# Side-chain chemistry at the interface of a minibinder and a DUF4019 protein

The target is a DUF4019 domain-containing protein from Sphingomonas.

Target sequence: MLSTVRIAFAVLAISTPSWATAGPVTQNEARQGDEQVQSFLASLKAGKGNEAVMTLLSSSPLWAQRPGTSEQMVGQIDAAIKAYGPVVSYEKLSTAALGTMAMREYYFVQHRDMVTRWEFELLRTPRGWSVGYFGFTDQPNTWFPQ

Starting minibinder sequence: MKSFYERFEEKLREQAAPFYDADPDFPQRQQAFVKEAFRAYHETGDPAAILRAADDFFERERARQ

Predicted structure:
Amino acid sequence: MLSTVRIAFAVLAISTPSWATAGPVTQNEARQGDEQVQSFLASLKAGKGNEAVMTLLSSSPLWAQRPGTSEQMVGQIDAAIKAYGPVVSYEKLSTAALGTMAMREYYFVQHRDMVTRWEFELLRTPRGWSVGYFGFTDQPNTWFPQ
Amino acid sequence: MKSFYERFEEKLREQAAPFYDADPDFPQRQQAFVKEAFRAYHETGDPAAILRAADDFFERERARQ
Repeated sequence: MLSTVRIAFAVLAISTPSWATAGPVTQNEARQGDEQVQSFLASLKAGKGNEAVMTLLSSSPLWAQRPGTSEQMVGQIDAAIKAYGPVVSYEKLSTAALGTMAMREYYFVQHRDMVTRWEFELLRTPRGWSVGYFGFTDQPNTWFPQ
Repeated sequence: MKSFYERFEEKLREQAAPFYDADPDFPQRQQAFVKEAFRAYHETGDPAAILRAADDFFERERARQ
């Protein structure tokens, strides 16, 4: 019973100082997280919203528990593209780690007729980095620091 | 009637659960598979082949266990 935790403890206790391996985000891990977001935005620029969303979310175990999430996000993206035109380009605004278990990236996405600001939050678990949240706004009056 | 995207997503969700716990690298392999599957779908236009490729992917993952 608690002995299934024995397997988990063996994994946690195996050979490594668990605390050291759970330390700060390494440069390689940060690059791998950023590559997921860059790939997502490249797919949006190619007009492949279904593919972009499904690919990004497929790294998250929680995605399996939330049917309909992909469709909701694709619908919002399609609405933005219909209102503002196709994605023309994008640029990274910032990357910030919050402790050792979260990383937030902001991007501007340029449409033909508008710019949207995107937020991506990646969460670190023993199973790797996965998407905890992503979304966008089209309200520039909220983007600038006061 | 379910679209290809809905059927593909369902197949992934239904089969992936045990592999998340078994292997910390599984999420990255699934994501790479999904990306390649969409590339193949755009080249072939054959949804049945992509759904079969998903079955093959999970067979390989089971064999990895």

All structures and binding outcomes described here are computed predictions, and none has been measured.

## The target surface from M54 to W63

The first candidate, Q30D, is predicted to diminish binding sharply. In helix 2 of the binder, Q30 forms a hydrogen bond to the backbone of target S58, and with aspartate there the complex can no longer be modelled with confidence. A short, negatively charged side chain is costly to remove from water, which may make it a poor fit against this stretch of the target.

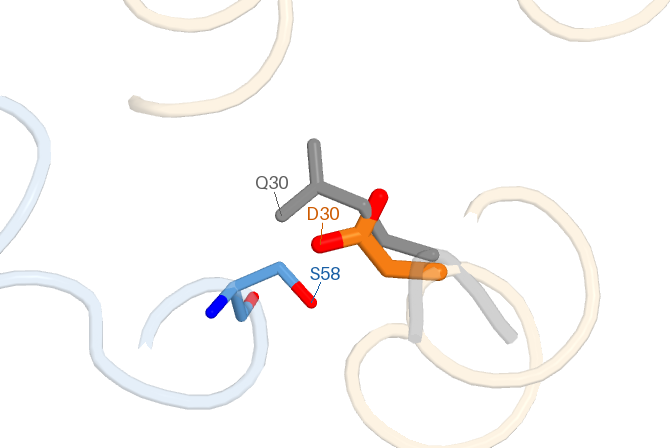
Q30D laid onto the earlier design's pose, with the old side chain in gray, the new one in orange and target S58 in blue. Here and below, any dashes link polar atoms that lie close in one sampled model; the description keeps to bonds found in a majority of the models.

Y5L+D21P gives a predicted loss. Both positions lie in binder helix 1, where Y5 rests against target N50 and M54 and D21 forms a salt bridge with target R127. Leucine offers less surface than tyrosine, while proline removes the charge and constrains the backbone. No reliable arrangement of the complex emerges, and either mutation could be responsible.

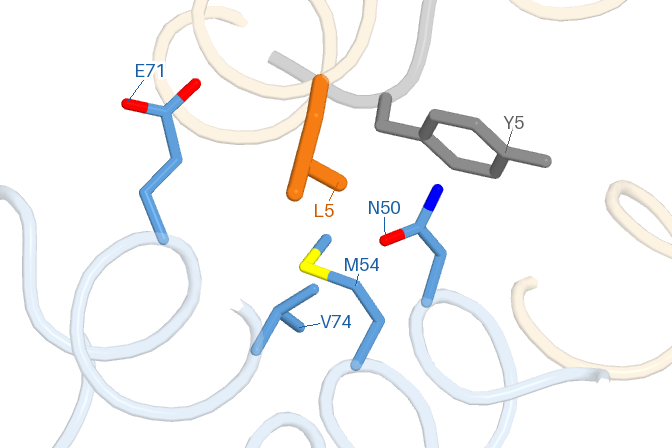
Y5L beside target N50, M54, E71 and V74.

The pair Y5S+Q31V is predicted to be harmful. Serine removes the ring that covers target N50 and M54. In helix 2, binder Q31 lies against target Q36, T55 and S59, hydrogen bonding to Q36 and the T55 backbone, and a valine side chain cannot make such bonds. The binder's placement becomes uncertain, and the two effects cannot be separated.

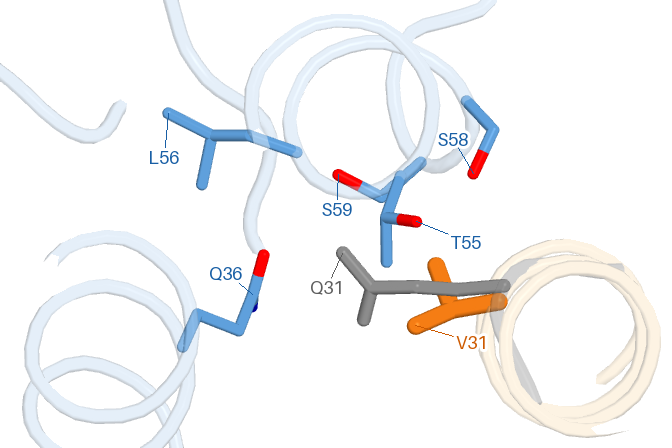
Q31V superimposed on the earlier design's pose, with target Q36, T55, L56, S58 and S59.

With E9F, the result is a predicted loss. Binder E9, in helix 1, touches target M54 and W63 and hydrogen bonds to W63 and S70. Phenylalanine might seem suited to methionine and tryptophan neighbours, yet it yields no dependable model. The position probably benefits from a hydrogen-bond acceptor, which the ring does not supply.

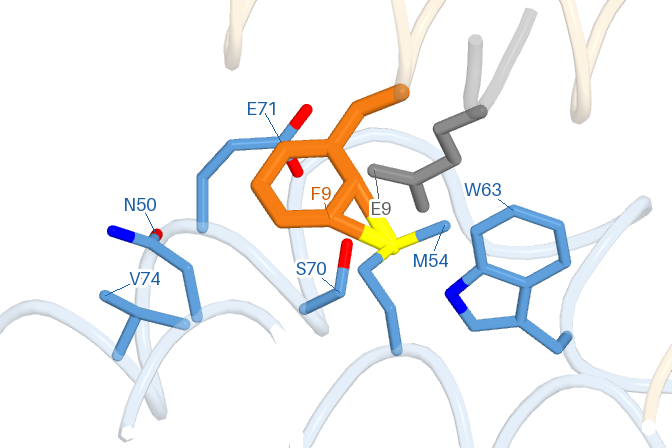
E9F among target N50, M54, W63, S70, E71 and V74.

L12F+D21E is predicted to be very harmful. In helix 1, binder L12 leans on target W63, while binder D21 pairs with target R127. Each mutation keeps the character of its side chain but enlarges it, so crowding or a displaced salt bridge is plausible. The candidate's structure is too uncertain to distinguish these possibilities.

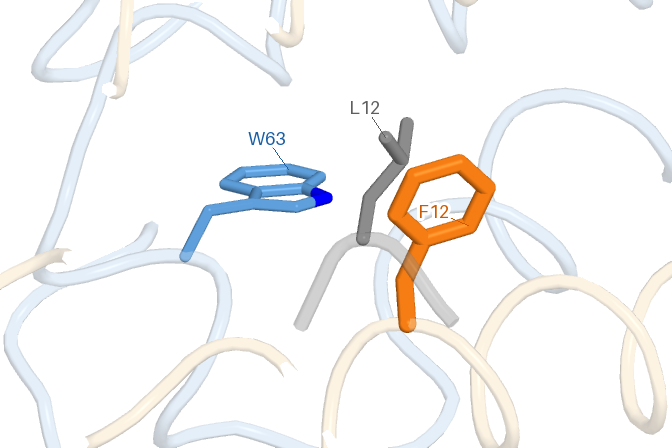
L12F next to target W63.

Combining F8K+Q31I+F38L produces a large predicted loss. Binder F8 in helix 1 and F38 in helix 2 both meet target M54, and F38 also reaches target E51. The candidate puts a charge beside the methionine, shrinks another of its nonpolar partners and removes the hydrogen-bonding amide of binder Q31. Any of these could explain why no clear binding mode is found. The starting sequence remains the best design so far.

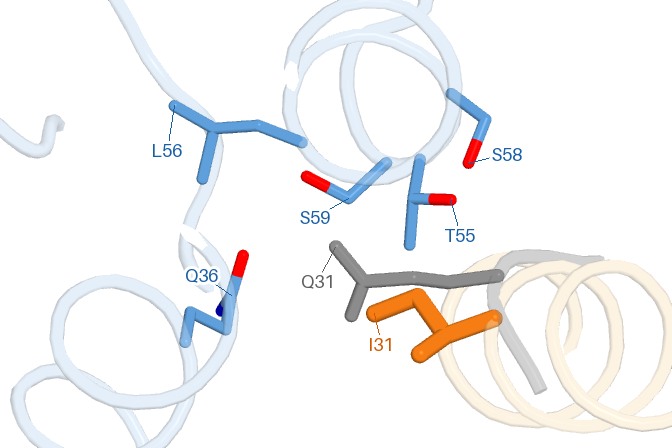
Q31I placed on the earlier design's pose, near target Q36, T55, L56, S58 and S59.

## Around target M54, T55 and P61

F8L+Y20F is predicted to boost binding. Binder L8 retains the contact with target M54, suggesting that a nonpolar side chain there need not be aromatic. Further along helix 1, Y20 lies against target S60 and P61. F20 keeps these partners, adds target S59 and R127, and hydrogen bonds to R127 through its backbone, perhaps because the ring settles differently without its hydroxyl.

Elsewhere, binder Y5 gains contact with target S70 and V74, including a hydrogen bond to S70, while binder Q31 and H42 stop packing against target Q36 and K48, respectively. Neither mutation can be credited alone, and both are carried forward in the best design so far.

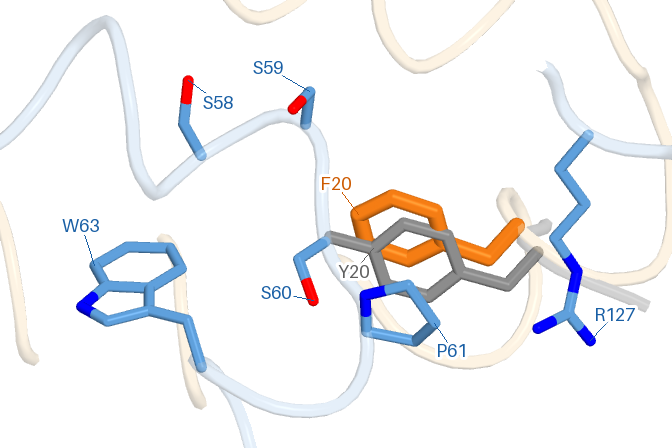
Y20F with target S58, S59, S60, P61, W63 and R127.

On this background, K35L is predicted to diminish binding greatly. Binder K35, in helix 2, lies along target T55 and hydrogen bonds to target S39. Leucine offers hydrocarbon surface without a polar tip, and the binder can no longer be placed reliably. These polar surroundings seem to suit the reach and amino group of lysine.

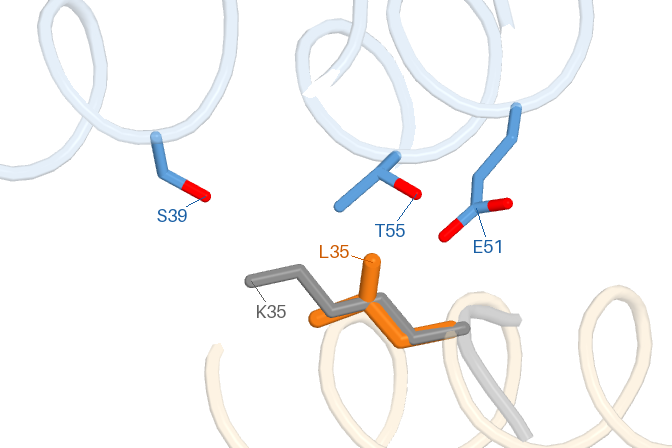
K35L beside target S39, E51 and T55.

E6D+L12Y brings a large predicted loss. Binder E6, in helix 1, sits against the like-charged target E71, and aspartate keeps that negative charge. Binder L12 now touches target M54 as well as W63, where tyrosine would add bulk and a hydroxyl. The outcome resembles that of the candidate containing L12F, but neither isolates the aromatic ring or gives a trustworthy structure.

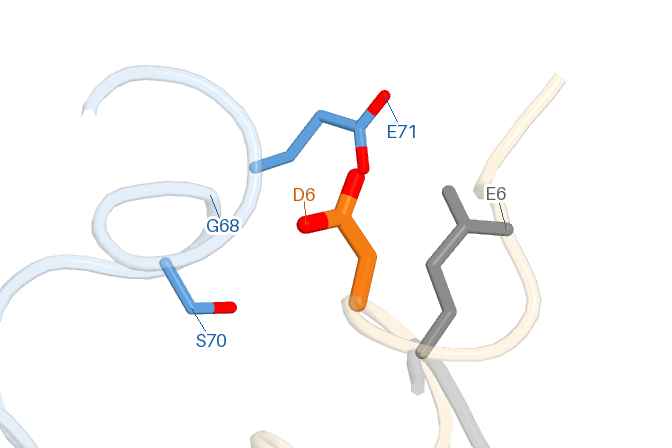
E6D near target G68, S70 and E71.

The single mutation L12S is predicted to be very harmful. Serine is too small and polar to replace leucine against target M54 and W63, and it is also less favorable in a helix. Although the new contacts cannot be established, the result suggests that leucine supports the interface, the binder's own fold or both.

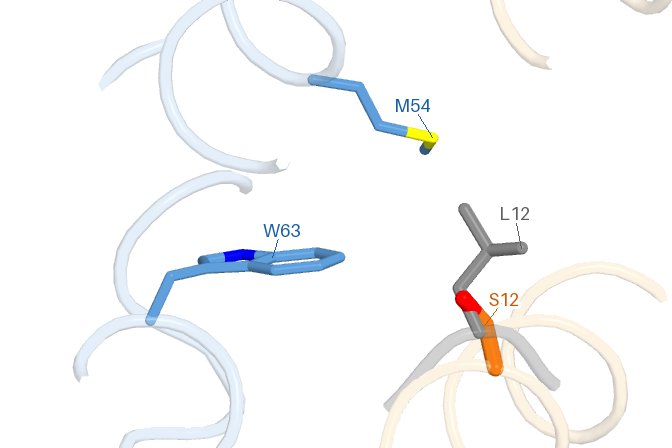
L12S overlaid on the earlier design's pose, with target M54 and W63.

## Target R127 and the middle of binder helix 2

D21W is predicted to diminish binding. The salt bridge to target R127 disappears, and the tryptophan instead touches target I14. Binder E9 also comes close to the like-charged target E71. The new nonpolar contact apparently fails to make up for the poorer pairing of charges.

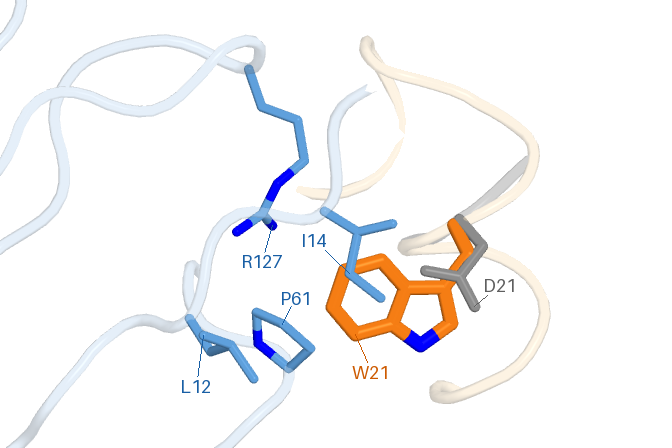
D21W with the target's L12, I14, P61 and R127.

For E9N+V34W, the predicted loss is large. Asparagine is shorter than glutamate and uncharged, so it may not sustain the hydrogen bonds of binder E9 to target W63 and S70. In helix 2, binder V34 sits against target M54 and T55, where tryptophan may not fit. With no credible model of the complex, both explanations remain open.

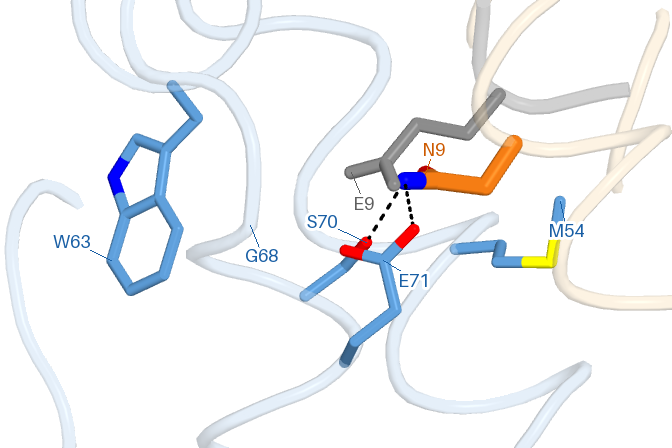
E9N among target M54, W63, G68, S70 and E71.

D21Q+K35L is predicted to be strongly harmful. The pair removes the charge that faces target R127 and the amino group that bonds to target S39, leaving the binding mode unresolved. Since K35L alone already causes a large loss, this candidate says little about glutamine at binder position 21.

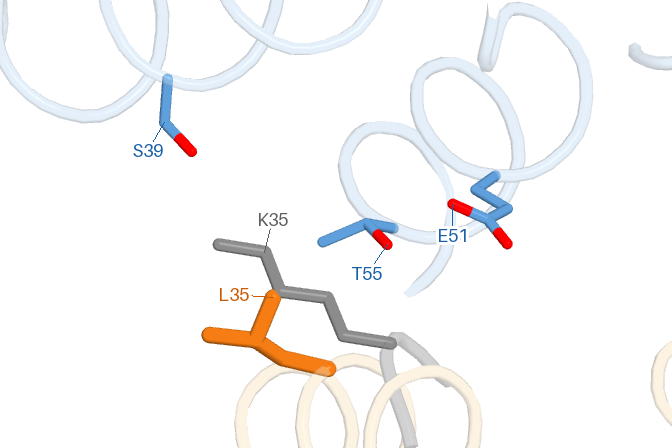
K35L shown with target S39, E51 and T55.

Q30Y leads to a large predicted loss. In the best design so far, binder Q30 both touches target S58 and hydrogen bonds to its backbone. The tyrosine candidate has no well-defined placement, but its rigid ring may be too bulky for this space. Taken with Q30D, it suggests a position sensitive to shape as well as charge.

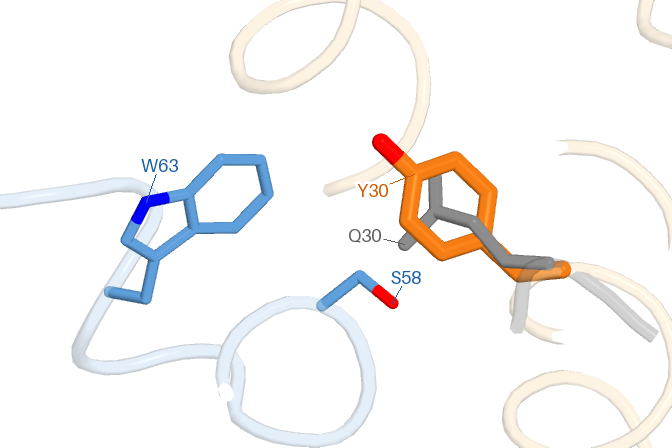
Q30Y laid onto the earlier design's pose, beside target S58 and W63.

E6R+D21G+K35Y is predicted to diminish binding severely. Arginine could in principle complement target E71. However, glycine gives up the salt bridge to target R127 and may loosen the helix, while tyrosine replaces the lysine that meets target S39 and T55. The model is too uncertain to show new contacts, and the combined outcome cannot be assigned to any one mutation.

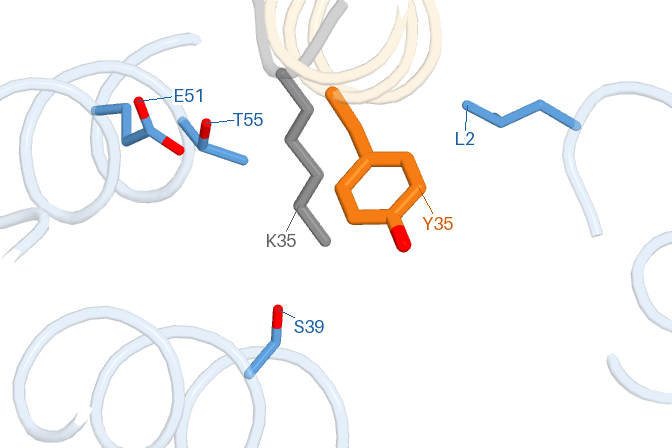
K35Y near the target's L2, S39, E51 and T55.

V34A is predicted to be harmful. Whereas valine fits against target M54 and T55, alanine only grazes target T55 and S58, and binder Y5 loses its hold on target S70 and V74. Binder E9, R13 and P27 gain contacts with target M54, W63 and R127, respectively, but these do not compensate. Valine probably fills a space that a methyl group leaves partly empty.

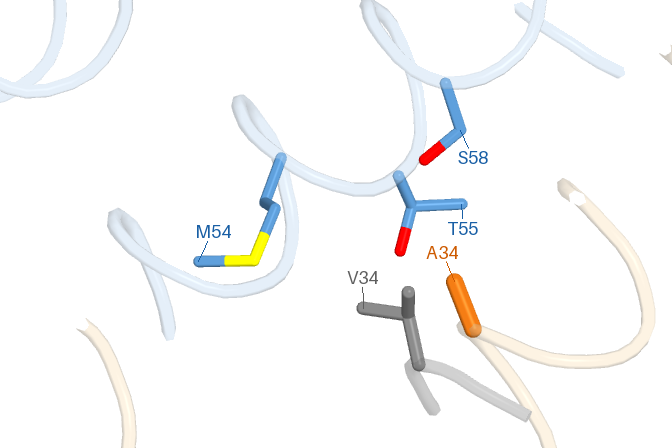
V34A facing target M54, T55 and S58.

## Around target E51 and E71

H42R yields a large predicted gain. In the best design so far, H42 of binder helix 2 has no persistent contact with the target. Arginine forms a salt bridge with target E51 and lies against target K48, while binder R13 picks up contact with target W63. The length and positive charge of arginine appear to serve E51 well enough to outweigh the like charge of K48. H42R joins F8L+Y20F in the best design so far.

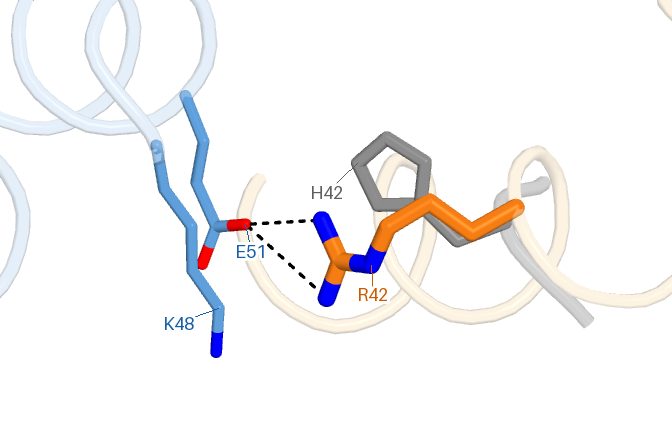
H42R with target K48 and E51.

E6R+R13A+Q30L is predicted to be helpful. Binder R6 turns a like-charge pairing with target E71 into a salt bridge, and binder S3 gains a hydrogen bond to the same glutamate. Also in helix 1, A13 keeps the contact of R13 with target A64 but gives up target W63 and P67. Binder L30 loses the backbone hydrogen bond to target S58, yet still touches that residue and now reaches target W63.

That hydrogen bond is therefore dispensable in this setting, so the losses with Q30D and Q30Y more likely reflect the side chains introduced. Better charge pairing and new nonpolar contact could both contribute to the gain, although no mutation is isolated. All three are kept.

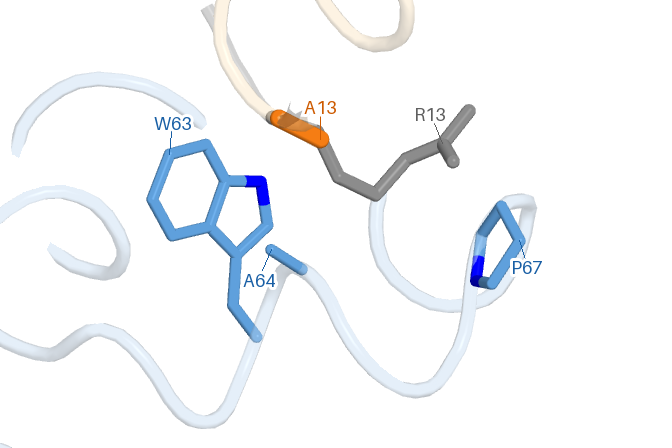
R13A beside target W63, A64 and P67.

## The interface as a whole

The best design overall carries E6R+F8L+R13A+Y20F+Q30L+H42R. Its interface is modelled with confidence, and it represents a large predicted gain over the start.

Final sequence: MKSFYRRLEEKLAEQAAPFFDADPDFPQRLQAFVKEAFRAYRETGDPAAILRAADDFFERERARQ

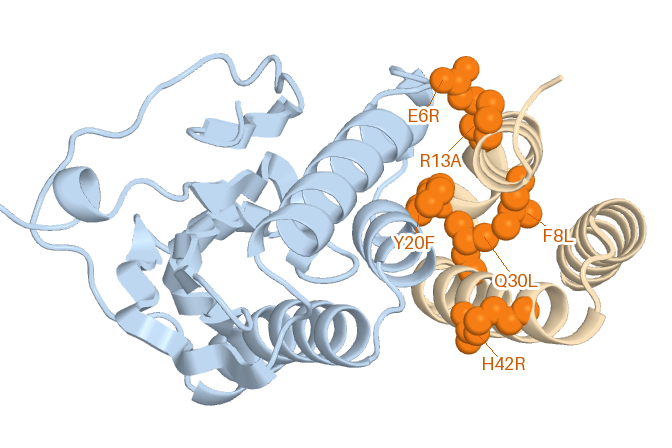
The whole final complex, with the target in pale blue, the binder in pale orange and the side chains that differ from the start as orange spheres.

The predictions favor a nonpolar centre over target M54 and T55, built from binder Y5, L8, V34 and F38, with valine preferred to alanine at 34. Beside it, binder F20, P27 and L30 cover target S58 to P61 and W63. Leucine is also favored over serine at binder position 12, although it has no steady target contact in the final model.

Around this centre, the predictions favor complementary polar side chains. The clearest case is arginine at binder position 42, opposite target E51. Single mutations also support keeping binder D21 against target R127, binder E9 by target S70 and binder K35 along target T55. Binder R6 opposite target E71 and binder Q31 at the target T55 backbone fit the same pattern, though both were varied only in combination. The changes to avoid, according to these predictions, are hydrophobic replacements at binder positions 9, 21 and 35, small side chains at 12 and 34, and aspartate or tyrosine at 30.